Changes to an antibody Fv against a fish C1q domain-containing protein

The target is a C1q domain-containing protein from Clupeocephala, a large group of bony fishes, and the binder is an antibody Fv, a paired VH and VL. The site poses a mixed chemical problem. Arginines, a histidine and a lysine give it positive charge, and a glutamate and an aspartate add negative charge. Asparagines and threonines offer hydrogen bonds, while valine, isoleucine, phenylalanine and proline leave greasy patches in between. A binder must pair the charges, satisfy the polar groups and still fill the hydrophobic spots.

Target: MSEEKRRDEKRREEKRREEKRREEKRREENEVFYKIAFSASLSASGESKYTGPFNTEVTLKYTNVFVNTGNAYNSNTGIFTAPIRGVYTFRFSITGHGSDSSTGARLFKNGRHVVIAYCHQPTYSVSTTNGASLLLEVGDVVYVQLFPKSKIFDNGNFYNTFSGQLLFTV
Starting design: VH: EVQLVESGGGLVQPGGSLRLSCAASGFTFSKHEMSWVRQAPGKGPEWVANINGQNGFTHYVDSVKGRFTISRDNAKNSLYLQMNSLRAEDTAVYYCARFPDEESPEHYWGQGTLVTVSS VL: DIQMTQSPSSLSASVGDRVTVTCRASEFIVPLVNWYQQKPGKAPKVLIYAADNLQSGVPSRFSGSGSGTDFTLTISSLQPEDFATYYCQQGFTPPFTFGQGTKLEIK

This is the structural model for those sequences.
Amino acid sequence: MSEEKRRDEKRREEKRREEKRREEKRREENEVFYKIAFSASLSASGESKYTGPFNTEVTLKYTNVFVNTGNAYNSNTGIFTAPIRGVYTFRFSITGHGSDSSTGARLFKNGRHVVIAYCHQPTYSVSTTNGASLLLEVGDVVYVQLFPKSKIFDNGNFYNTFSGQLLFTV
Amino acid sequence: EVQLVESGGGLVQPGGSLRLSCAASGFTFSKHEMSWVRQAPGKGPEWVANINGQNGFTHYVDSVKGRFTISRDNAKNSLYLQMNSLRAEDTAVYYCARFPDEESPEHYWGQGTLVTVSS
Amino acid sequence: DIQMTQSPSSLSASVGDRVTVTCRASEFIVPLVNWYQQKPGKAPKVLIYAADNLQSGVPSRFSGSGSGTDFTLTISSLQPEDFATYYCQQGFTPPFTFGQGTKLEIK
């Protein structure tokens, strides 16, 4: 076997190995961003607790985190930040006790209103839920704000939740 | 004491450009959304644009989209409005404003700076 | 865009009168309505935020109410310094539109 033939075979093998490493790296990067999901509630405590009423809209901080794969949800701020461009889905639920105060909150994307969960009833408990699927760019933020004068109730039953996940990259 | 002081107004020809500034003091500027509001002679106020303090997201009224750019420098406690392709209907007093947010329910408005767009 | 329609456009009243100004939103908004007073040559001054919250330093004769689409500003006993133009503004979604104003004049 000539020395030239051995050199050519070695070069081909090195190119294949390099291509394989690049593909593996790309696959690993995609897998990390593909796994983005969170779910949280307002309280982990068994104690009855109201949030609100406030005089302004206030971002709800869902501090009891069930899952936060990909770490895109910040429980200290209540803000989800998209780490990759894609279509995401979000859902939130709120529960109030009947009173003169309404039970209402809305989902925001980058400071613009998306959807509302709202009800108003003088007695008994009321629950309302809404959600949306959104195309997000890297760094887009999604959060839930309680309406001014709204009051929501929780205890160890996790009535008030916020969740979201990446459906697919685009 | 909260203060908002606008500057940079003046007379400009149609199609011209002008940059407004607002110096802020007396509060943690970076935590607050800031706005520009204008008022044409003899008319009511018109909200123009806002910018979020931390993430920098902006919104504009349709009549200025593509022509005006709101920006901020949190290190200098300053808000800006770059106004390009000016038209006669942009003639107004321009106010720097802080509206209620979850950090504070308080409103503040500057005293305004006059922009006149005419031939 | 949400339109804010004020009525009346002007109003004559005497010191001591009870005065009501209304503002109608073109669609349902949560009570995210601000009310402003403006005197000639001055910046607008906020009176009420979130429909019914009195701004600090504003006299208690001013009050706001309403929900949905219909909002009101009330002055319970008009004072000489209250003759001005009044504006409503929705704070629900950008653009944060103002009403066209109500001029309150001395009778």

Residues are numbered sequentially along each chain shown; H: and L: mark the binder's heavy and light chains, and other residues are labeled as the target's. Everything here is computed, not measured: the structures are models, and each verdict on binding comes from how a structure prediction model scored that variant's interface.

In the starting model, H:Phe57 and H:His59 met target Asn110, H:Glu102 met target Val58 and Thr59, and L:Asp52 formed a salt bridge with target Lys149. L:Phe92 sat among target Arg106, His113 and Ile116. This design was the first baseline.

1. The first variant combined H: histidine 59 to glutamate with H: proline 100 to valine. It was predicted to bind far worse, and the baseline stayed. In CDR-H2, H:His59 had hydrogen-bonded through its side chain to the backbone of target Asn110 and packed against target Gly111. H:Pro100, in CDR-H3, only grazed target Thr56. The model found no reliable placement for the variant. Losing the histidine's contacts may have mattered more, but the pair leaves that unresolved.

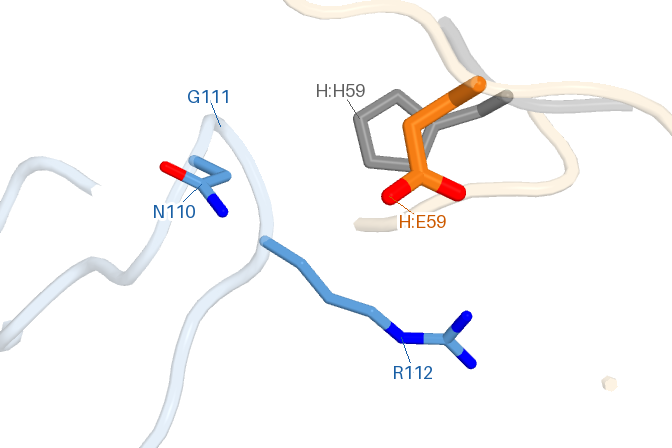
Close-up of H: histidine 59 to glutamate, with the old side chain in gray, the new one in orange and target Asn110, Gly111 and Arg112 in blue. Each close-up shows one of several predicted models, with close polar atoms joined by dashes; some don't hold up in repeat predictions, and the text doesn't count them.

2. Next came L: tyrosine 49 to phenylalanine together with L: glycine 91 to valine. By the score this variant was far inferior, so the baseline was kept. L:Tyr49, a framework residue, had packed against target Asn55, and L:Gly91, in CDR-L3, lay at the edge of target Arg106. One change removed a hydroxyl and the other added bulk where there had been no side chain. Either could have been harmful, and with no dependable model of the complex the two cannot be separated.

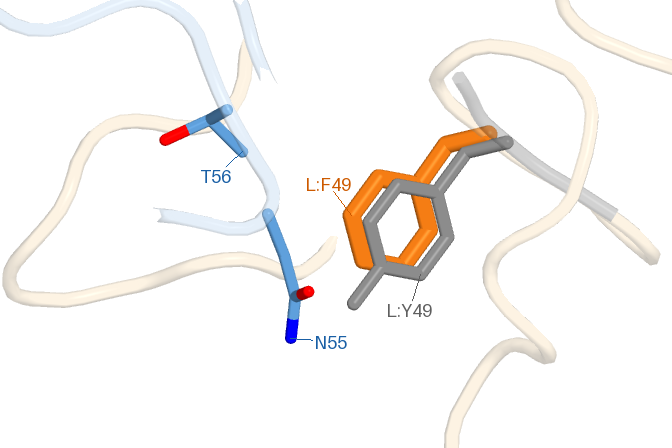
Close-up of L: tyrosine 49 to phenylalanine, with target Asn55 and Thr56.

3. This variant carried a single change, L: phenylalanine 28 to tyrosine, in CDR-L1. It was computed to be strongly unfavorable, and the baseline did not move. L:Phe28 had packed against target Tyr118. Tyrosine keeps the aromatic ring but adds a polar hydroxyl, which this contact perhaps could not accommodate. The contacts alone do not explain so large a loss, since the variant's own interface was not modelled reliably.

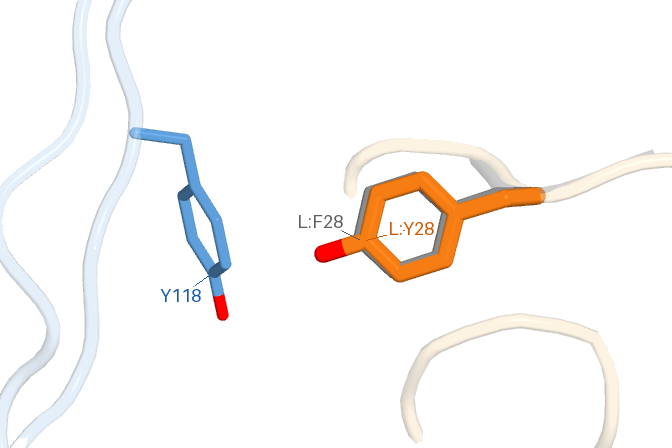
Close-up of L: phenylalanine 28 to tyrosine, laid onto the earlier design's pose, with target Tyr118.

4. Two changes were made here, H: asparagine 52 to leucine in CDR-H2 and L: threonine 93 to aspartate in CDR-L3. The variant was superior by the score and became the new baseline. L:Thr93 had made only marginal contact with target Arg112 and His113. L:Asp93 formed a salt bridge with target Arg112, and its side chain hydrogen-bonded to the backbone of target His113. H:Asn52 had touched nothing on the target, and H:Leu52 reached only the fringe of target Asn110 and Gly111. The new charge pairing is the likelier source of the gain, though the leucine was never tested alone.

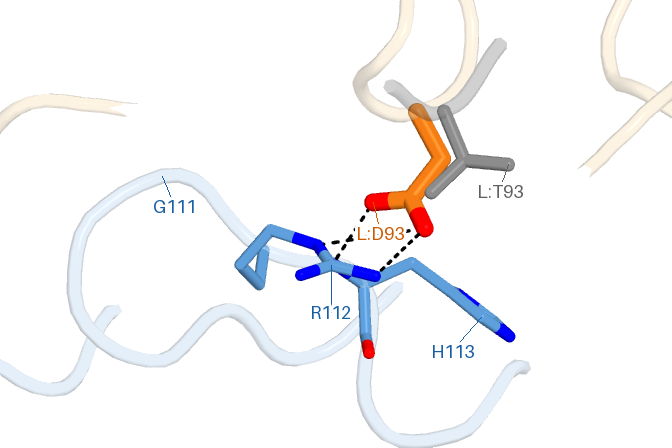
Close-up of L: threonine 93 to aspartate, with target Gly111, Arg112 and His113.

5. On the new baseline, H: phenylalanine 57 was changed to tyrosine. The variant was predicted to bind far worse and was set aside. H:Phe57, in CDR-H2, had packed against target Asn110 and Val141. The added hydroxyl may have been poorly tolerated beside the valine, but the model gave no trustworthy arrangement in which to check this.

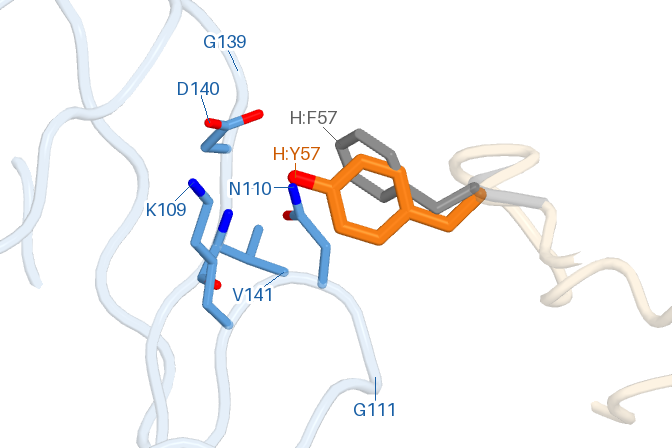
Close-up of H: phenylalanine 57 to tyrosine, laid onto the earlier design's pose, with target Lys109, Asn110, Gly111, Gly139, Asp140 and Val141.

6. Neighboring CDR-L3 residues changed together: L: phenylalanine 92 to leucine and L: aspartate 93 to asparagine. The modelled interaction got weaker, and the baseline remained. L:Leu92 kept the backbone hydrogen bond to target Arg106 and the packing on target Arg106 and His113, but lost target Ile116. L:Asn93 still hydrogen-bonded to the backbone of target His113, yet without a negative charge it could not keep the salt bridge to target Arg112. Both losses plausibly contributed, in unknown shares.

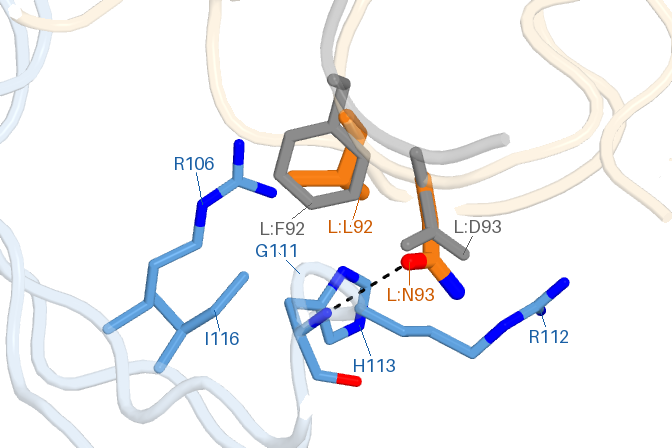
Close-up of L: phenylalanine 92 to leucine and L: aspartate 93 to asparagine, with target Arg106, Gly111, Arg112, His113 and Ile116.

7. The single change was H: glutamate 103 to serine, in CDR-H3. The score was essentially unchanged, and the baseline was retained. Neither the glutamate nor the serine made a lasting contact with the target, which probably explains why swapping a charged side chain for a small polar one had so little effect.

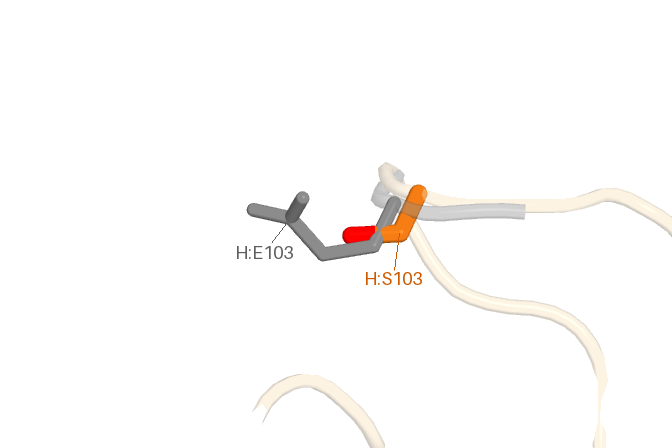
Close-up of H: glutamate 103 to serine, with no target residue close enough to be drawn.

8. H: proline 100, also in CDR-H3, was changed to lysine. This variant was computed to be favorable and replaced the baseline. The proline had made no stable contact with the target, whereas H:Lys100 formed a salt bridge with target Glu57. Nearby, H:Pro105 now packed against target Thr56, and L:Val30 against target Glu57 and Arg106. With only one change made, the gain belongs to the lysine, most simply through its charge pairing.

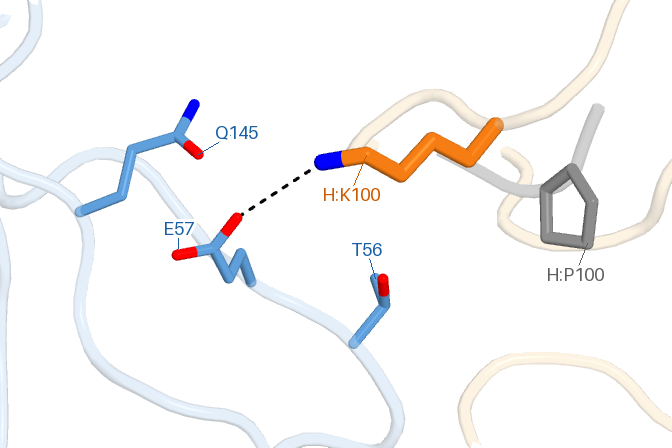
Close-up of H: proline 100 to lysine, with target Thr56, Glu57 and Gln145.

9. H: glycine 53 to alanine was paired with L: phenylalanine 92 to tryptophan. The variant was far inferior by the score, and the baseline held. The whole binder shifted on the target, and L:Trp92 lost the contacts that L:Phe92 had made with target Arg106, His113 and Ile116. Position 53 of the heavy chain had no stable target contact before or after. The larger indole may not have fitted, but this pair alone cannot prove it.

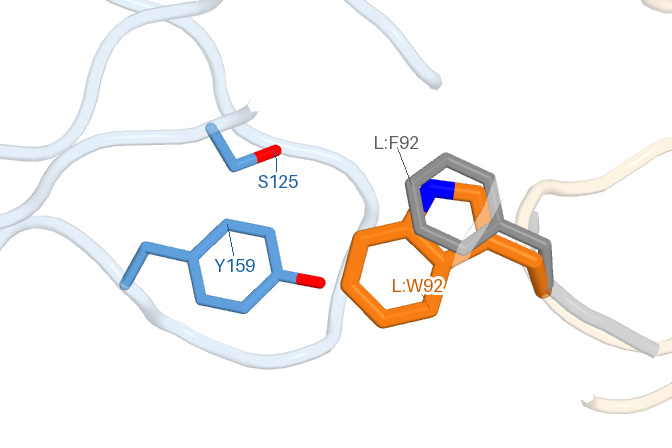
Close-up of L: phenylalanine 92 to tryptophan, the old binder laid onto the new pose, with target Ser125 and Tyr159.

10. Here L: phenylalanine 92 to tryptophan was made by itself. Again the variant was predicted to bind far worse, and the baseline stood. The tryptophan was therefore enough to cause a large loss without the alanine, whose own effect remains unknown. Size is the simplest explanation: phenylalanine filled the space between target Arg106, His113 and Ile116, and a bulkier aromatic probably could not.

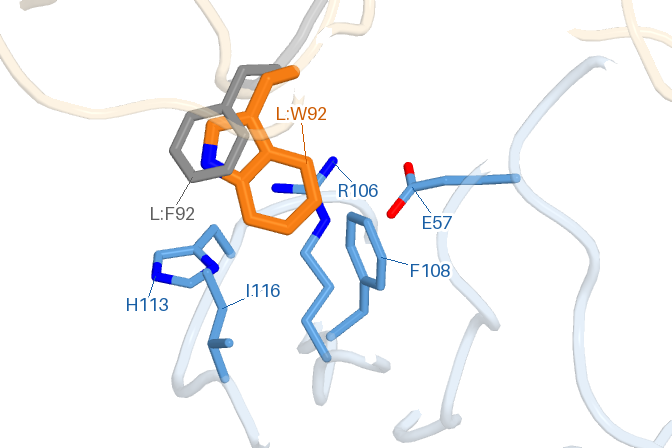
Close-up of L: phenylalanine 92 to tryptophan, laid onto the earlier design's pose, with target Glu57, Arg106, Phe108, His113 and Ile116.

11. In CDR-L1, L: leucine 32 was changed to phenylalanine. The variant was inferior by the score, and the baseline was unchanged. L:Leu32 had packed against target Glu57 and Pro148. L:Phe32 kept both and added target Arg106 and Phe147, so its own contacts do not explain the loss. The cost may lie with its neighbors, since the larger ring came with lost packing by H:Glu102 on target Thr59, H:Pro105 on target Thr56 and L:Val30 on target Glu57.

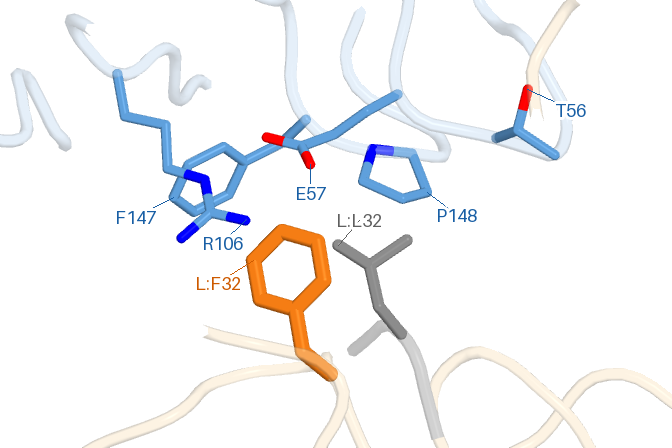
Close-up of L: leucine 32 to phenylalanine, with target Thr56, Glu57, Arg106, Phe147 and Pro148.

12. The same L: leucine 32 to phenylalanine was joined by L: asparagine 53 to leucine, in CDR-L2. The modelled interaction became far weaker, and the baseline was kept. L:Asn53 had used its side chain to hydrogen-bond to the backbone of target Asn55 and to target Lys149. L:Leu53 still packed on both residues but could form neither hydrogen bond. Because phenylalanine 32 alone had cost less, the leucine at 53 probably added harm of its own.

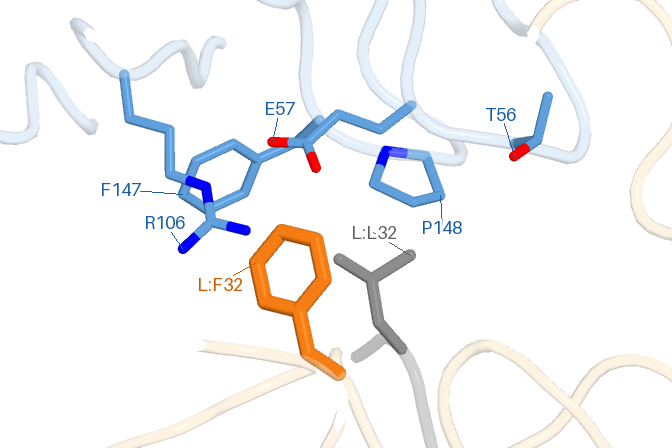
Close-up of L: leucine 32 to phenylalanine, with target Thr56, Glu57, Arg106, Phe147 and Pro148.

13. This variant joined H: lysine 100 to leucine with L: asparagine 53 to aspartate. It was computed to be unfavorable and was not carried forward. H:Leu100 packed against target Thr56 but, being uncharged, gave up the salt bridge to target Glu57. L:Asp53 gained a salt bridge with target Lys149 while losing its contacts with target Asn55. The new charge pair evidently did not make up for the combined losses, though the share due to each change is unknown.

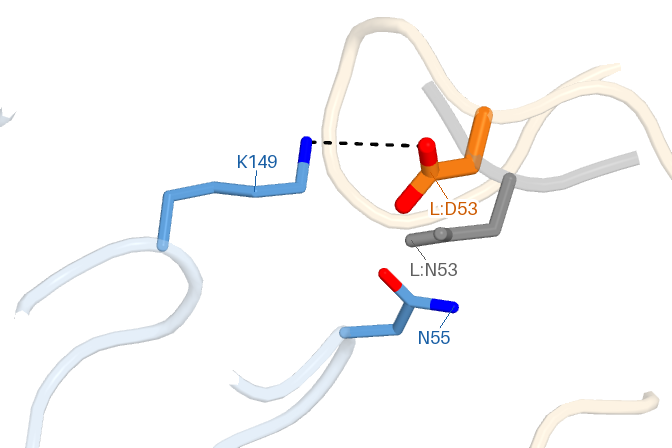
Close-up of L: asparagine 53 to aspartate, with target Asn55 and Lys149.

14. H: aspartate 101 to proline was made with L: valine 30 to leucine. The variant was predicted to bind worse, leaving the baseline in place. H:Asp101 had only brushed target Thr56, and H:Pro101 made no stable contact. L:Leu30 still packed on target Arg106 and Phe147 but lost target Glu57 and Pro148. H:Glu102, beside the new proline, also lost its packing on target Val58 and its hydrogen bonds to target Thr59. Proline's rigidity may have disturbed that neighbor, but the two changes cannot be untangled.

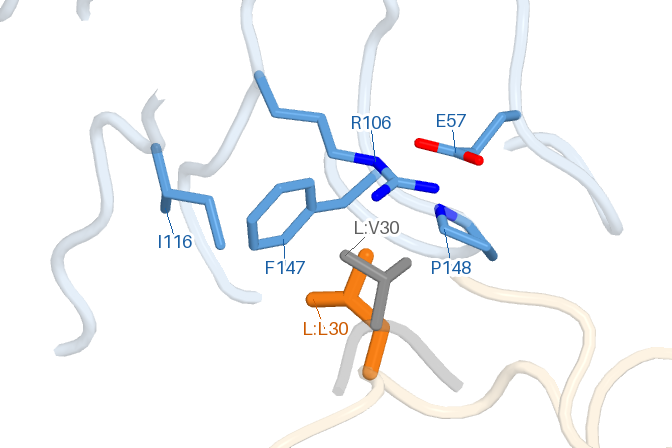
Close-up of L: valine 30 to leucine, with target Glu57, Arg106, Ile116, Phe147 and Pro148.

15. H: serine 104 was changed to asparagine, in CDR-H3. The variant scored about level with the baseline, which stayed as it was. Neither side chain made a stable contact with the target, so one small polar group could probably replace another at little cost.

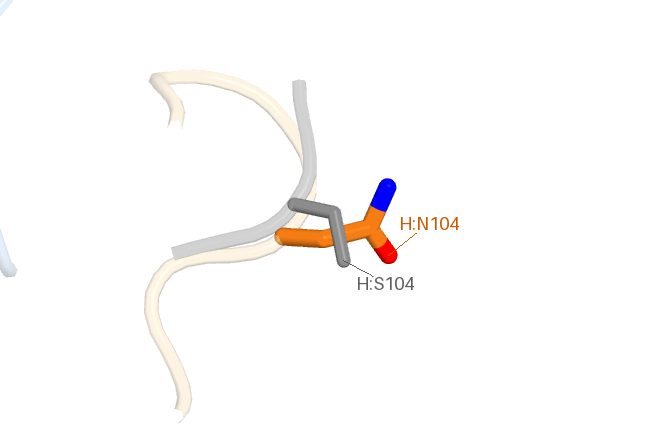
Close-up of H: serine 104 to asparagine, with no target residue close enough to be drawn.

16. The changes were H: leucine 52 to tyrosine and H: glutamate 102 to arginine. By the score the variant was far inferior, and the baseline remained. H:Leu52 had packed against target Asn110. H:Glu102 had packed on target Val58 and Thr59, and its side chain had hydrogen-bonded to both the backbone and the side chain of target Thr59. Arginine reverses the charge and is larger, which may have upset that arrangement, but the tyrosine could also have contributed. No reliable model of the complex was available to decide.

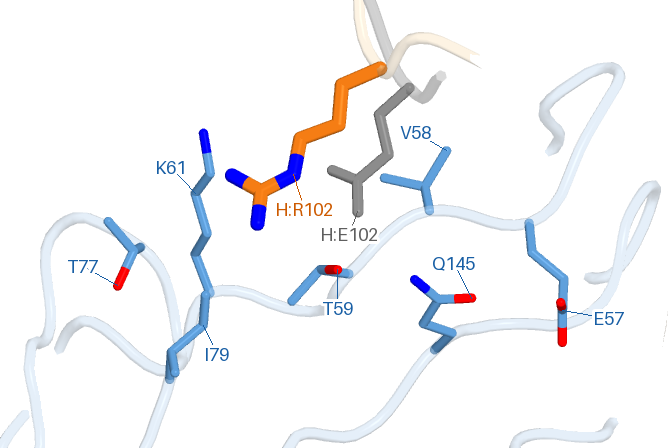
Close-up of H: glutamate 102 to arginine, laid onto the earlier design's pose, with target Glu57, Val58, Thr59, Lys61, Thr77, Ile79 and Gln145.

17. H: lysine 100 to arginine was combined with L: aspartate 52 to arginine. The variant was computed to be strongly unfavorable, and the baseline was not replaced. H:Lys100 had paired with target Glu57, and arginine would keep that positive charge. L:Asp52 had paired with target Lys149, where arginine would set like charges against each other. The light-chain change is thus the likelier culprit, though neither was tested alone.

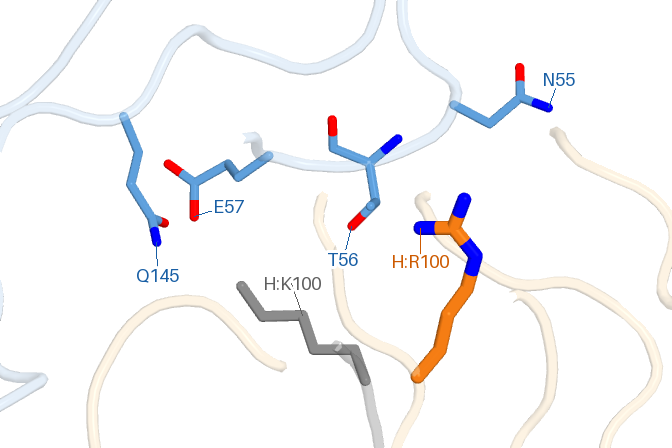
Close-up of H: lysine 100 to arginine, laid onto the earlier design's pose, with target Asn55, Thr56, Glu57 and Gln145.

The best design overall was the variant from paragraph 8, which carries H:Leu52, H:Lys100 and L:Asp93. It was predicted to bind far better than the starting design.

Final design: VH: EVQLVESGGGLVQPGGSLRLSCAASGFTFSKHEMSWVRQAPGKGPEWVANILGQNGFTHYVDSVKGRFTISRDNAKNSLYLQMNSLRAEDTAVYYCARFKDEESPEHYWGQGTLVTVSS VL: DIQMTQSPSSLSASVGDRVTVTCRASEFIVPLVNWYQQKPGKAPKVLIYAADNLQSGVPSRFSGSGSGTDFTLTISSLQPEDFATYYCQQGFDPPFTFGQGTKLEIK

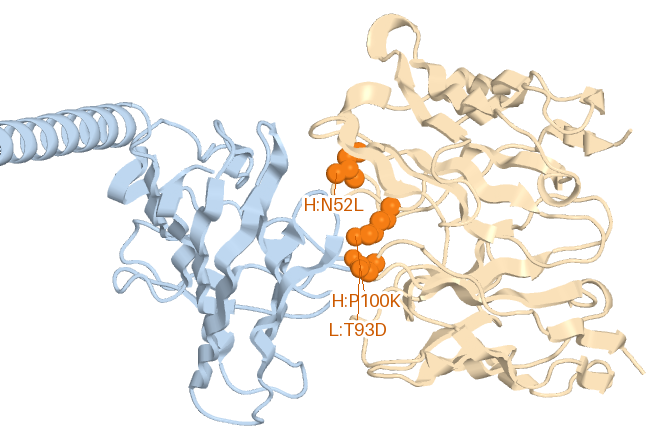
The whole final complex, with the target in pale blue, the binder in pale orange and the side chains that differ from the start as orange spheres.

What this target wants, as far as the predictions favor anything, is matched charge around a few well-fitted hydrophobic contacts. The clearest charge lesson is at H:100, where lysine facing target Glu57 improved on proline by itself; leucine, valine and arginine did worse there, but always alongside another change. An acid at L:93 suits target Arg112, and one at L:52 suits target Lys149, though both rest on paired changes.

The aromatic positions were exacting. Phenylalanine was favored at L:92, where tryptophan alone was very costly, and at L:28 and H:57, where a single added hydroxyl was just as damaging. At L:32, leucine was preferred to phenylalanine even though the larger ring touched more of the target. Valine at L:30 is worth keeping, with less certainty.

Polar side chains matter where they meet the target's loops. Asparagine at L:53 serves target Asn55 and Lys149 better than leucine or, more tentatively, aspartate. Histidine at H:59 and glutamate at H:102 also look worth preserving, though each was changed only together with another residue. H:103 and H:104, which do not touch the target, tolerated the changes tried.

The things to avoid are extra bulk at L:92 and L:32, added hydroxyls at L:28 and H:57, and, probably, positive charge facing target Lys149.